# Minibinder against a nuclear transport factor 2 family protein: trial by trial

Target, nuclear transport factor 2 family protein (the chain may be one domain of it): MRPHRLRDPLAIALLLPAALVAQAPARRHVVVPTVAPRAADVATVDGVVKAYYDVITGPAGQPRQWSRDRSLYIPDLRFVATGVAQGRPYARVMTHQDFVDGSDSSFVHEGFFEREIHRVTQAYGNIVQVFSTYEEHRTADGPVVGRGINALQLFWDGTRWWVASAIWFDEDAAHPIPQEFLP

Starting binder, a 72-residue minibinder: MKLEDGEVEMSVDDAVAVLKRFGIDLEAMGVDPREVVPYVNDGAVTFRFEAEDEDGDEIVVVTSFDKEDVER

Modelled complex:
């Protein structure tokens, strides 16, 4: 869900944009109305994970289904984007609203595609956790421009599945994705 | 009406009526309905438009409805 082209703020700072006059899309508060989840999105773990990727994927010009996205998560969900920059681990903690406000403009103006290529699932009682390997593309038919793993924790509340947390790491040269998490 | 996937040509009157049925009054928000273009994919109709909040600050509204509810 959270994967977008998050750059380490330090790396971005080292490459000052040629135009501080923004060619980048403006960032504004995005109002996302609350909706009931689709039954198919929350009836099964497979449904949730499919929706998790489907809601943010699309070409430039296509608005994202942020209300459907939000319906997958507990209200207090935190996304955690983590990685290593210049040898130092970092983490960026976001609410769903933070992710929406940070992603909407670039997704709709530049396009963003993300799909699952592999999954490892562990289950006990009403808990499921998933290591979901993803690939990112700028266009539907274009080359892979990024990969990583989403670590999702889900629970069944008696009527539906919920995503309780999502942590991800974008693959880098020092941390190639192990073969056991690839198709 | 019947909606196909992609950017949908919807009359101004239809767009206003759909949004108002779901609690969004474009006129009250100062939004020109001719600037609001719906998009259909994966069983939903999504509207994305720029507006101002009650304090005059610029916001974006992104809202989706079941395609079947819009077509009815």
């Amino acid at each position: 869900m959270r994967p977008h082209r998050l750059r380490d703020p330090l790396a971005i700072a080292l490459l000052l944009p040629a135009a501080l006059v923004a060619q980048a899309p403006a960032r504004r508060h995005v109002v996302v109305p609350t909706v009931a989840p689709r039954a198919a999105d929350v009836a099964t773990v497979d449904g949730v994970v499919k929706a998790y990727y489907d809601v943010i994927t699309g070409p430039a010009g296509q608005p994202r289904q942020w209300s459907r996205d939000r319906s997958l998560y507990i209200p207090d969900l935190r996304f955690v984007a983590t990685g290593v920059a210049q040898g130092r681990p970092y983490a960026r903690v976001m609410t769903h609203q933070d992710f929406v406000d940070g992603s909407d403009s670039s997704f709709v103006h530049e396009g963003f595609f993300e799909r699952e290529i592999h999954r490892v699932t562990q289950a006990y009682g009403n808990i499921v956790q998933v290591f979901s390997t993803y690939e990112e593309h700028r266009t539907a038919d274009g080359p892979v421009v990024g990969r990583g793993i989403n670590a999702l924790q889900l629970f069944w509340d008696g009527t539906r599945w919920w995503v309780a947390s999502a942590i991800w790491f974008d693959e880098d040269a020092a941390h190639p994705i192990p073969q056991e998490f690839l198709p | 009406m019947k909606l196909e996937d992609g950017e949908v040509e919807m009359s101004v009157d239809d767009a206003v009526a759909v949004l108002k049925r779901f609690g969004i009054d474009l006129e009250a928000m100062g939004v020109d309905p001719r600037e609001v273009v719906p998009y259909v994919n994966d069983g939903a109709v999504t509207f994305r438009f720029e507006a101002e909040d009650e304090d005059g600050d610029e916001i974006v509204v992104v809202t989706s409805f079941d395609k079947e509810d819009v077509e009815r």

## The site

The site on the target has two characters. One is a loop segment from Arg28 to Pro33, mostly nonpolar, with the positive charge of Arg28 at its start. The other is a mixed surface: Val35, Arg38 and the loop residues Gly61 to Gln65, with helix residues Asp54, Trp66, Ser67, Arg68, Asp104 and Val108 around them.

The binder meets this site with three strands. In strand 3, Val60 and Val62 form backbone-to-backbone hydrogen bonds with the target's His29 and Val31, while Ile59, Val60, Val61 and Val62 lay nonpolar side chains along the same segment. Strands 1 and 2 cover the target's Pro63 with Tyr39, Thr46 and Arg48. Charge pairs surround this core: the binder's Glu50 and Glu58 with the target's Arg28, Arg48 with Asp104, and Asp42 with Arg68.

Everything below, structures and binding outcomes alike, is computed from models of the two proteins together; nothing here has been measured. Each trial changes the parent, meaning the best design so far, and a variant becomes the new parent only if it is predicted to bind better.

## Trial 1: Ile59Met

Ile59 sits in strand 3 of the binder, its nonpolar side chain against the target's His29 and Val31. The replacement, methionine, is also nonpolar but longer and more flexible.

The variant is expected to be a weaker binder, so the starting design remains the parent. The model gives no dependable placement for the variant, so its new contacts are unknown. A likely reason is that a floppier side chain loses more freedom when it is held against the target.

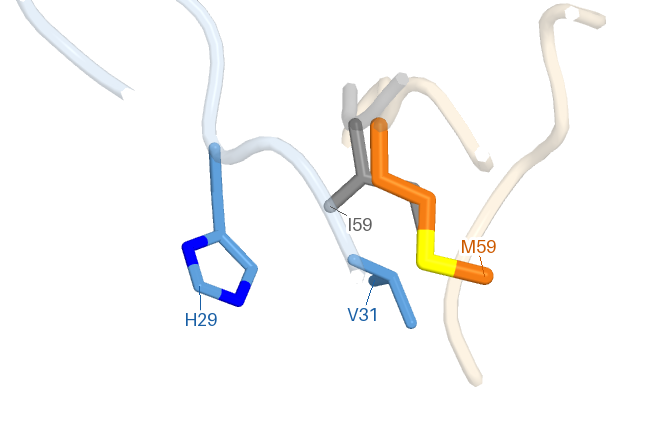
Ile59Met beside the target's His29 and Val31, with the old side chain in gray, the new one in orange and the target's residues in blue. Here and below, any dashes link polar atoms that lie close in one sampled model; the text goes by what most predictions agree on, which may be fewer bonds.

## Trial 2: Val62Leu

Val62, also in strand 3, touches the target's Val30 and Trp66, and its backbone hydrogen-bonds with the backbone of Val31. Leucine keeps the nonpolar character and adds one carbon.

This replacement is expected to hurt, and by a large margin. The parent is unchanged. Again the variant has no pose that can be trusted. Since polarity hardly changes, size and shape are the natural suspects: the space beside Val30 and Trp66 may not admit a larger side chain.

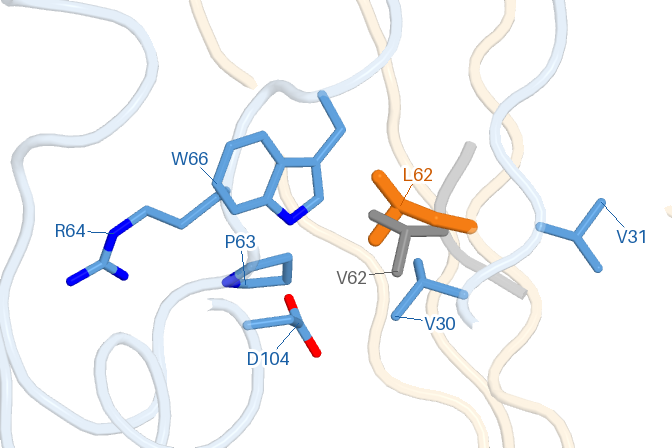
Val62Leu among the target's Val30, Val31, Pro63, Arg64, Trp66 and Asp104.

## Trial 3: Pro38Lys + Ala44Val

Two residues change together. Pro38, in strand 1, has no steady contact with the target. Ala44, in strand 2, rests its small side chain against the target's Gln65.

The pair is expected to be a stronger binder than the starting design, and it becomes the new parent. Lys38 still touches nothing steadily, while Val44 reaches both Arg38 and Gln65 of the target. Elsewhere, the binder's Val37 now meets Pro63, but Asn41 loses its packing against Gln62 and Ile59 its contact with Val31. The larger nonpolar surface of valine may account for part of the gain, though the trial does not separate it from the change at position 38.

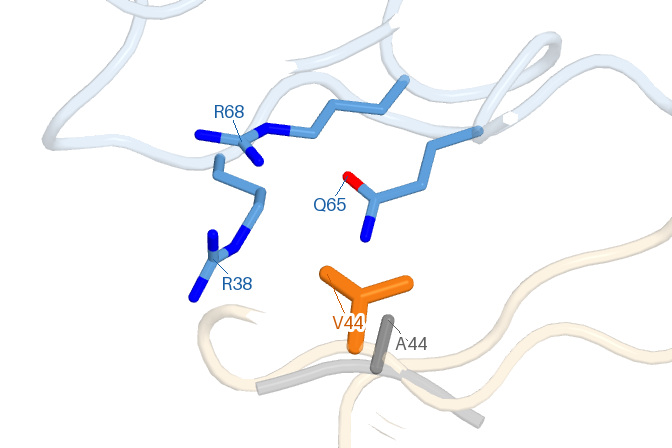
Ala44Val near the target's Arg38, Gln65 and Arg68.

## Trial 4: Val8Ala + Asn41Gln + Asp57Glu + Ser64Asn

Of these four positions, Val8 (in a loop) and Asp57 (strand 3) have no steady contact with the target. Asn41, in strand 1, hydrogen-bonds to the target's Gln65 through its backbone. Ser64, near the end of strand 3, only grazes Val35, Gln65 and Ser67.

Together the four are expected to help, and the variant takes over as the parent. Gln41 keeps the backbone hydrogen bond and adds another to Gln62. Asn64 settles against Gln65, Ser67 and Arg68, and its side chain hydrogen-bonds to the backbone of Ser67 and Arg68. Ala8 and Glu57 remain without contacts. Longer polar side chains at 41 and 64 offer a plausible explanation, but no single replacement can be credited.

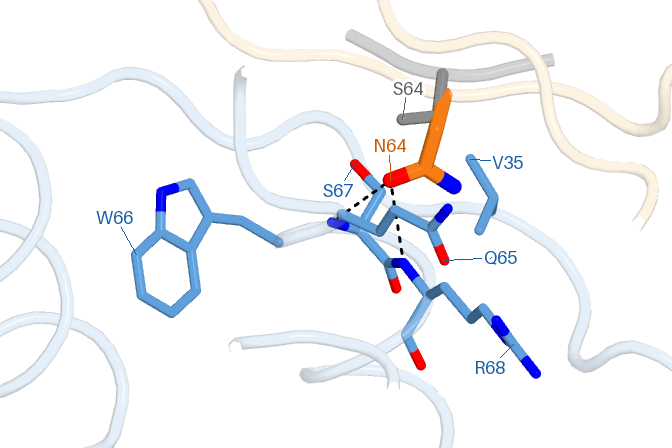
Ser64Asn with the target's Val35, Gln65, Trp66, Ser67 and Arg68.

## Trial 5: Asp66Ser

Asp66 lies at the far end of strand 3, where its negative charge forms a salt bridge with the target's Arg38. Serine is smaller and uncharged.

The prediction is a much weaker binder, and the parent stays in place. Ser66 has no steady contact with the target. As this is the only replacement, the effect belongs to position 66, and the likely cause is the loss of the charge that Arg38 was paired with.

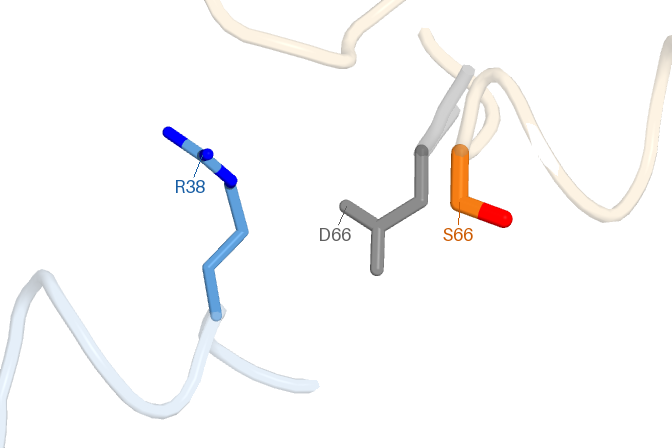
Asp66Ser facing the target's Arg38.

## Trial 6: Glu50Ser

Glu50, in strand 2, lies against the target's Arg28 and forms a salt bridge with it. Serine again takes away both length and charge.

The variant is expected to bind more weakly, a plain loss but not a drastic one. The parent does not change. Ser50 makes no steady contact, which leaves Arg28 without one of its negative partners. That loss of charge pairing is the simplest explanation.

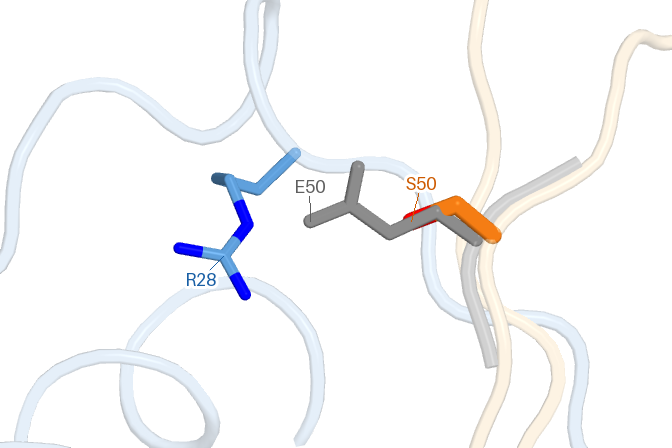
Glu50Ser facing the target's Arg28.

## Trial 7: Asp14Glu + Asn64Ser

Asp14, in helix 1, is away from any steady target contact. Asn64 touches the target's Gln65, Ser67 and Arg68 and hydrogen-bonds to the backbone of the last two. Here it goes back to the serine of the starting design.

The pair is expected to hurt, so the parent is kept. Glu14 makes no contact either, and Ser64 returns to grazing Val35, Gln65 and Ser67. The loss of asparagine's contacts is the likelier cause, although Asp14Glu came along and cannot be fully excluded.

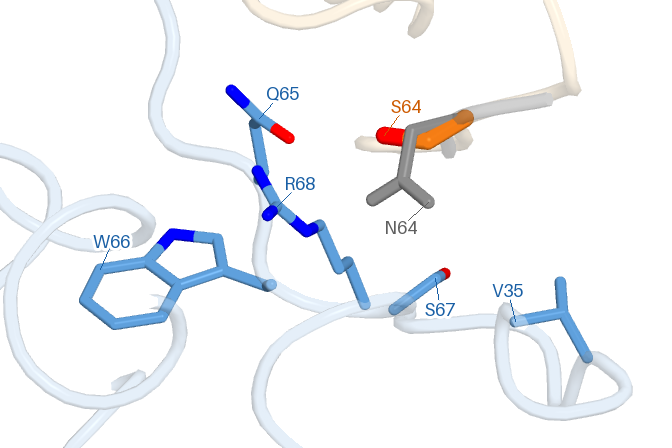
Asn64Ser with the target's Val35, Gln65, Trp66, Ser67 and Arg68.

## Trial 8: Tyr39Trp + Asn64Val

Tyr39, in strand 1, covers the target's Gln62 and Pro63 with its aromatic ring. Asn64 has the contacts described in the previous trial. Tryptophan is a larger aromatic residue; valine is nonpolar and cannot hydrogen-bond through its side chain.

Together they are expected to make a much weaker binder, and the parent holds. No reliable pose emerges, so the new contacts cannot be read. Tryptophan's extra bulk beside Pro63 may be too much, or valine may be a poor substitute for asparagine; this pair cannot tell the two apart.

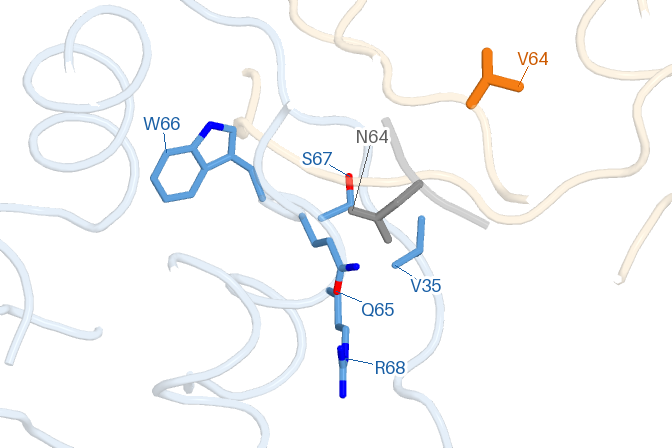
Asn64Val laid onto the parent's pose, with the target's Val35, Gln65, Trp66, Ser67 and Arg68.

## Trial 9: Arg48Tyr + Glu58Gln + Val62Ile + Asn64Arg

Arg48, in strand 2, lies against the target's Pro63 and Val108 and forms a salt bridge with Asp104. Glu58, in strand 3, rests on Arg28. Val62 contacts Val30 and Trp66 and pairs with Val31 through its backbone. Asn64 holds Gln65, Ser67 and Arg68.

This combination is expected to be far weaker than the parent, which is retained. The model offers no trustworthy placement. One likely contributor is charge: the set removes the binder's partner for Asp104, weakens the negative side facing Arg28, and brings a positive residue close to Arg68. How the blame divides among the four is unknown.

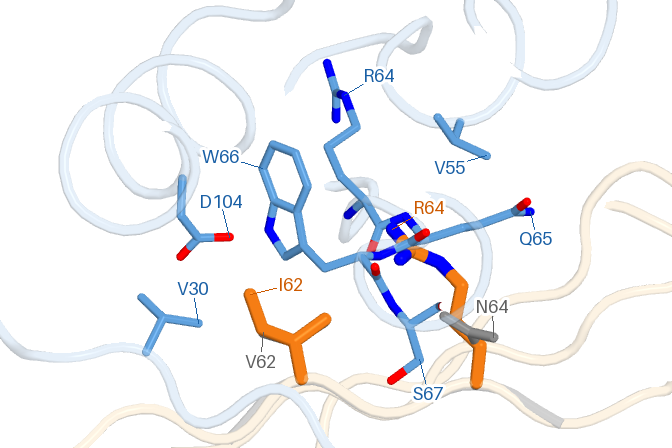
Val62Ile and Asn64Arg laid onto the parent's pose, near the target's Val30, Val55, Arg64, Gln65, Trp66, Ser67 and Asp104.

## Trial 10: Val61Leu + Asn64Arg

Val61, in strand 3, touches the target's Val31. Asn64 is again replaced by arginine, this time with a different companion.

A large loss of affinity is predicted, and the parent stands. The contacts of the new residues remain unknown for want of a credible pose. Arginine would bring positive charge near the target's Arg68, a likely source of repulsion, but Val61Leu may also contribute.

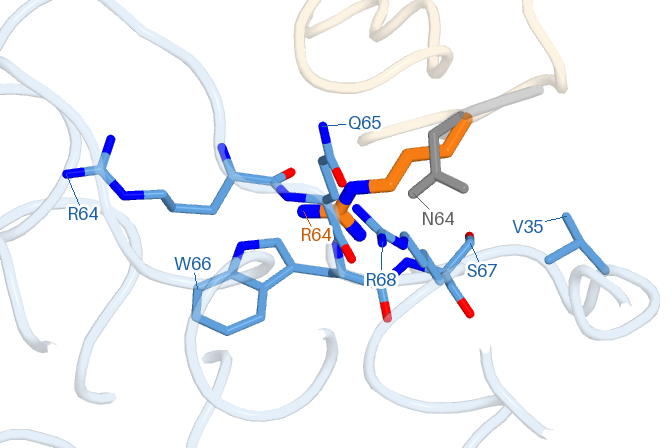
Asn64Arg laid onto the parent's pose, with the target's Val35, Arg64, Gln65, Trp66, Ser67 and Arg68.

## Trial 11: Tyr39Trp + Val44Ser + Glu50Lys + Asn64Leu

Tyr39 covers Gln62 and Pro63, Val44 touches Arg38 and Gln65, Glu50 pairs with Arg28, and Asn64 holds Gln65, Ser67 and Arg68. All four change at once.

The variant is expected to be a much weaker binder, leaving the parent as it was. No pose is firm enough to interpret. The clearest chemical problem is Glu50Lys, which would set a positive charge opposite the positive Arg28. The other three may matter as well.

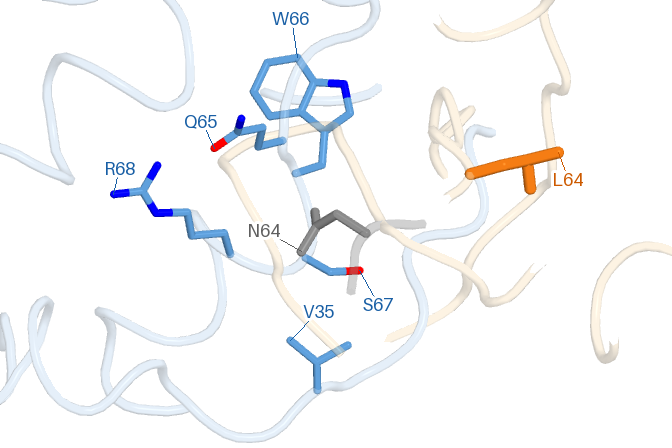
Asn64Leu laid onto the parent's pose, with the target's Val35, Gln65, Trp66, Ser67 and Arg68.

## Trial 12: Arg48Lys

Arg48 changes alone here. It touches the target's Pro63 and Val108 and forms a salt bridge with Asp104. Lysine has the same charge but a different, slimmer end.

Even so, this replacement is expected to hurt badly, and the parent carries on. Lys48 keeps only Pro63, losing both Val108 and the salt bridge. Val44 gains Arg68 and the backbone of Val62 gains a hydrogen bond to Ser67, while Val60 loses Val30. Positive charge alone seems not to be enough; the side chain probably also has to reach Asp104 and Val108.

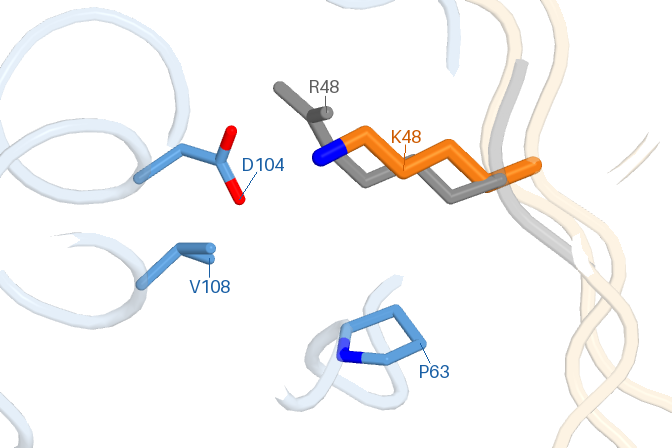
Arg48Lys near the target's Pro63, Asp104 and Val108.

## Trial 13: Val44Tyr + Arg48Gln + Val62Ile + Asn64Glu

Val44 touches Arg38 and Gln65; Arg48 has Pro63, Val108 and Asp104; Val62 has Val30, Trp66 and the backbone of Val31; Asn64 has Gln65, Ser67 and Arg68.

The four together are expected to be far weaker, and the parent is kept. The binder shifts on the target. Tyr44 keeps only Arg38, Gln48 touches Pro63 and hydrogen-bonds to Asp104, Ile62 keeps only Val30, and Glu64 just brushes Arg38. Asp42 moves to a salt bridge with Arg38. Several anchors weaken at once, which fits the loss without identifying a main cause.

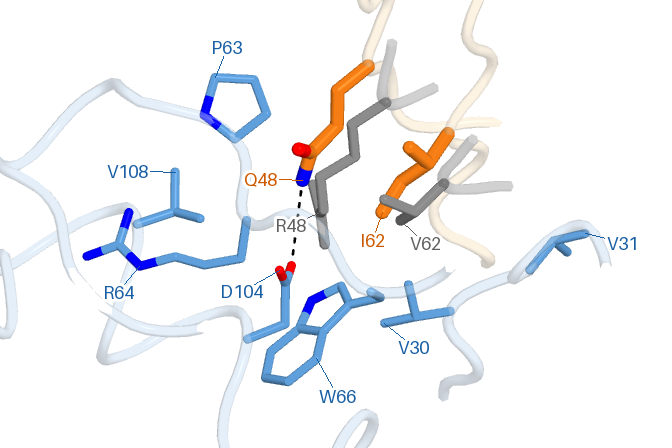
Val62Ile and Arg48Gln among the target's Val30, Val31, Pro63, Arg64, Trp66, Asp104 and Val108.

## Trial 14: Asp42Phe + Arg48Met

Asp42, in a loop, forms a salt bridge with the target's Arg68 and hydrogen-bonds to Arg38 through its backbone, though its charge also sits close to the like-charged Asp54. Arg48 has its usual contacts with Pro63, Val108 and Asp104.

A much weaker binder is the prediction, so the parent is unchanged. The variant cannot be placed with confidence. Both replacements swap a charged side chain for a nonpolar one, so the likely cost is the loss of pairing with Arg68 and Asp104, in unknown shares.

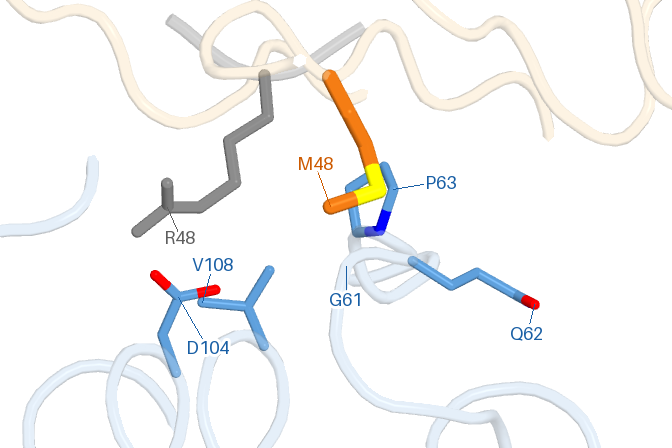
Arg48Met laid onto the parent's pose, near the target's Gly61, Gln62, Pro63, Asp104 and Val108.

## Trial 15: Val37Tyr

Val37, in strand 1, lies against the target's Pro63. Tyrosine is much larger and brings an aromatic ring and a hydroxyl group.

The replacement is expected to hurt by a wide margin, and the parent stays. Yet Tyr37 still meets Pro63 and adds Gly61, so the contacts do not explain the result. Crowding from the larger side chain is possible but not shown.

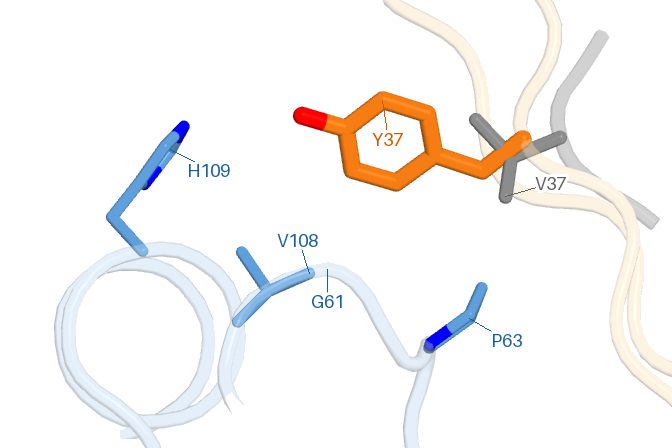
Val37Tyr near the target's Gly61, Pro63, Val108 and His109.

## Trial 16: Asn64Val

Asn64 is replaced alone, by the valine that earlier came with Tyr39Trp. The asparagine touches the target's Gln65, Ser67 and Arg68, and its side chain hydrogen-bonds to the backbone of the last two.

The variant is expected to be a much stronger binder, and it becomes the new parent. Val64 keeps Gln65 and Ser67 but loses Arg68 and both hydrogen bonds, while Thr63 loses Pro33. The contact list is shorter, so it does not account for the gain. Perhaps a nonpolar side chain simply pays less than asparagine to leave water.

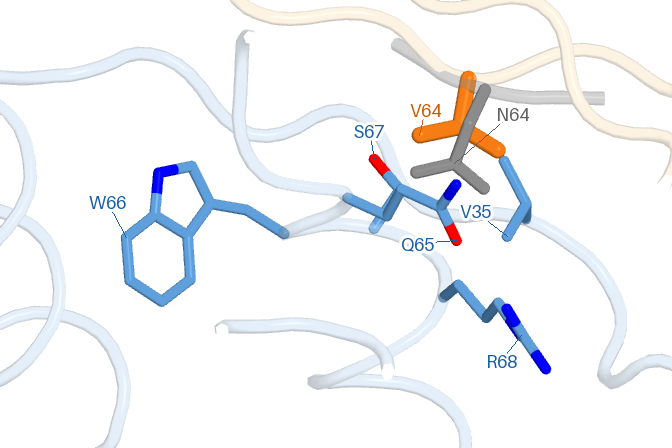
Asn64Val with the target's Val35, Gln65, Trp66, Ser67 and Arg68.

## Trial 17: Glu50Trp + Asp66Gln

Glu50 pairs with the target's Arg28, and Asp66 with Arg38. Tryptophan and glutamine are both uncharged.

Together they are expected to make a far weaker binder, and the parent remains. There is no dependable pose. Losing two negative charges that face arginines is the likely reason, in keeping with the serine trials at each position.

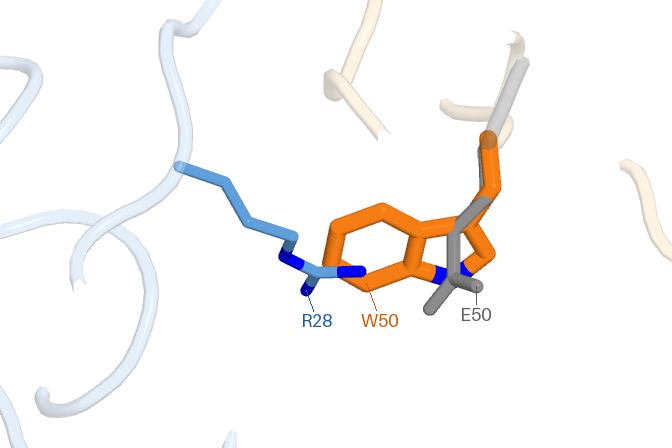
Glu50Trp laid onto the parent's pose, near the target's Arg28.

## The best design

The best design is the Asn64Val variant from Trial 16. Relative to the start it carries Val8Ala, Pro38Lys, Asn41Gln, Ala44Val, Asp57Glu and Ser64Val, and it is expected to be a much stronger binder.

Final binder sequence: MKLEDGEAEMSVDDAVAVLKRFGIDLEAMGVDPREVVKYVQDGVVTFRFEAEDEDGEEIVVVTVFDKEDVER

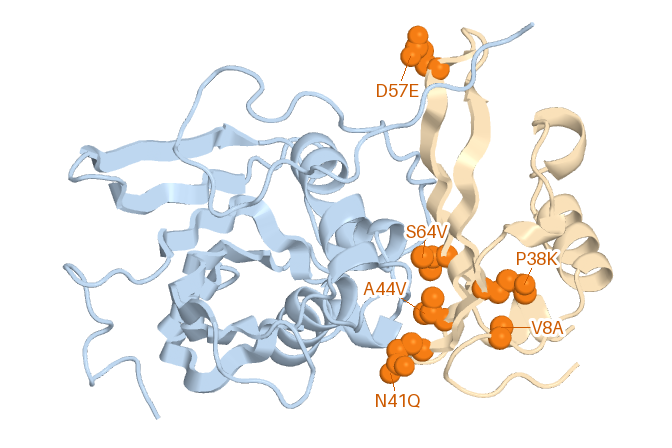
The whole final complex, with the target in pale blue, the binder in pale orange and the side chains that differ from the start as orange spheres.

## What this target wants from a binder

The predictions favor a strand laid along the target's Arg28 to Pro33 segment, with compact nonpolar side chains. Valine at 62 is preferred to leucine, and isoleucine appears only in losing combinations. Isoleucine at 59 is preferred to methionine.

They also favor matched charges. Keep a negative residue at 50 for Arg28 and at 66 for Arg38, since serine is predicted to cost binding at both. Keep arginine at 48, where lysine alone is predicted to fall far short. Asp42 and Glu58 look useful for the same reason, but they were changed only alongside other residues.

Around Pro63, valine at 37 is favored over tyrosine. Tyrosine at 39 probably suits better than tryptophan: Asn64Val is predicted to help alone, but not with Tyr39Trp. At 44, valine arrived in a winning pair, so its own share is uncertain.

At 64, valine is clearly favored over asparagine. Arginine, glutamate and leucine there were tried only in losing combinations, so the case against them is weaker. The general cautions are to avoid unpaired or like charges beside the arginines, and not to assume that a bigger side chain or a longer list of contacts will make a design a stronger predicted binder.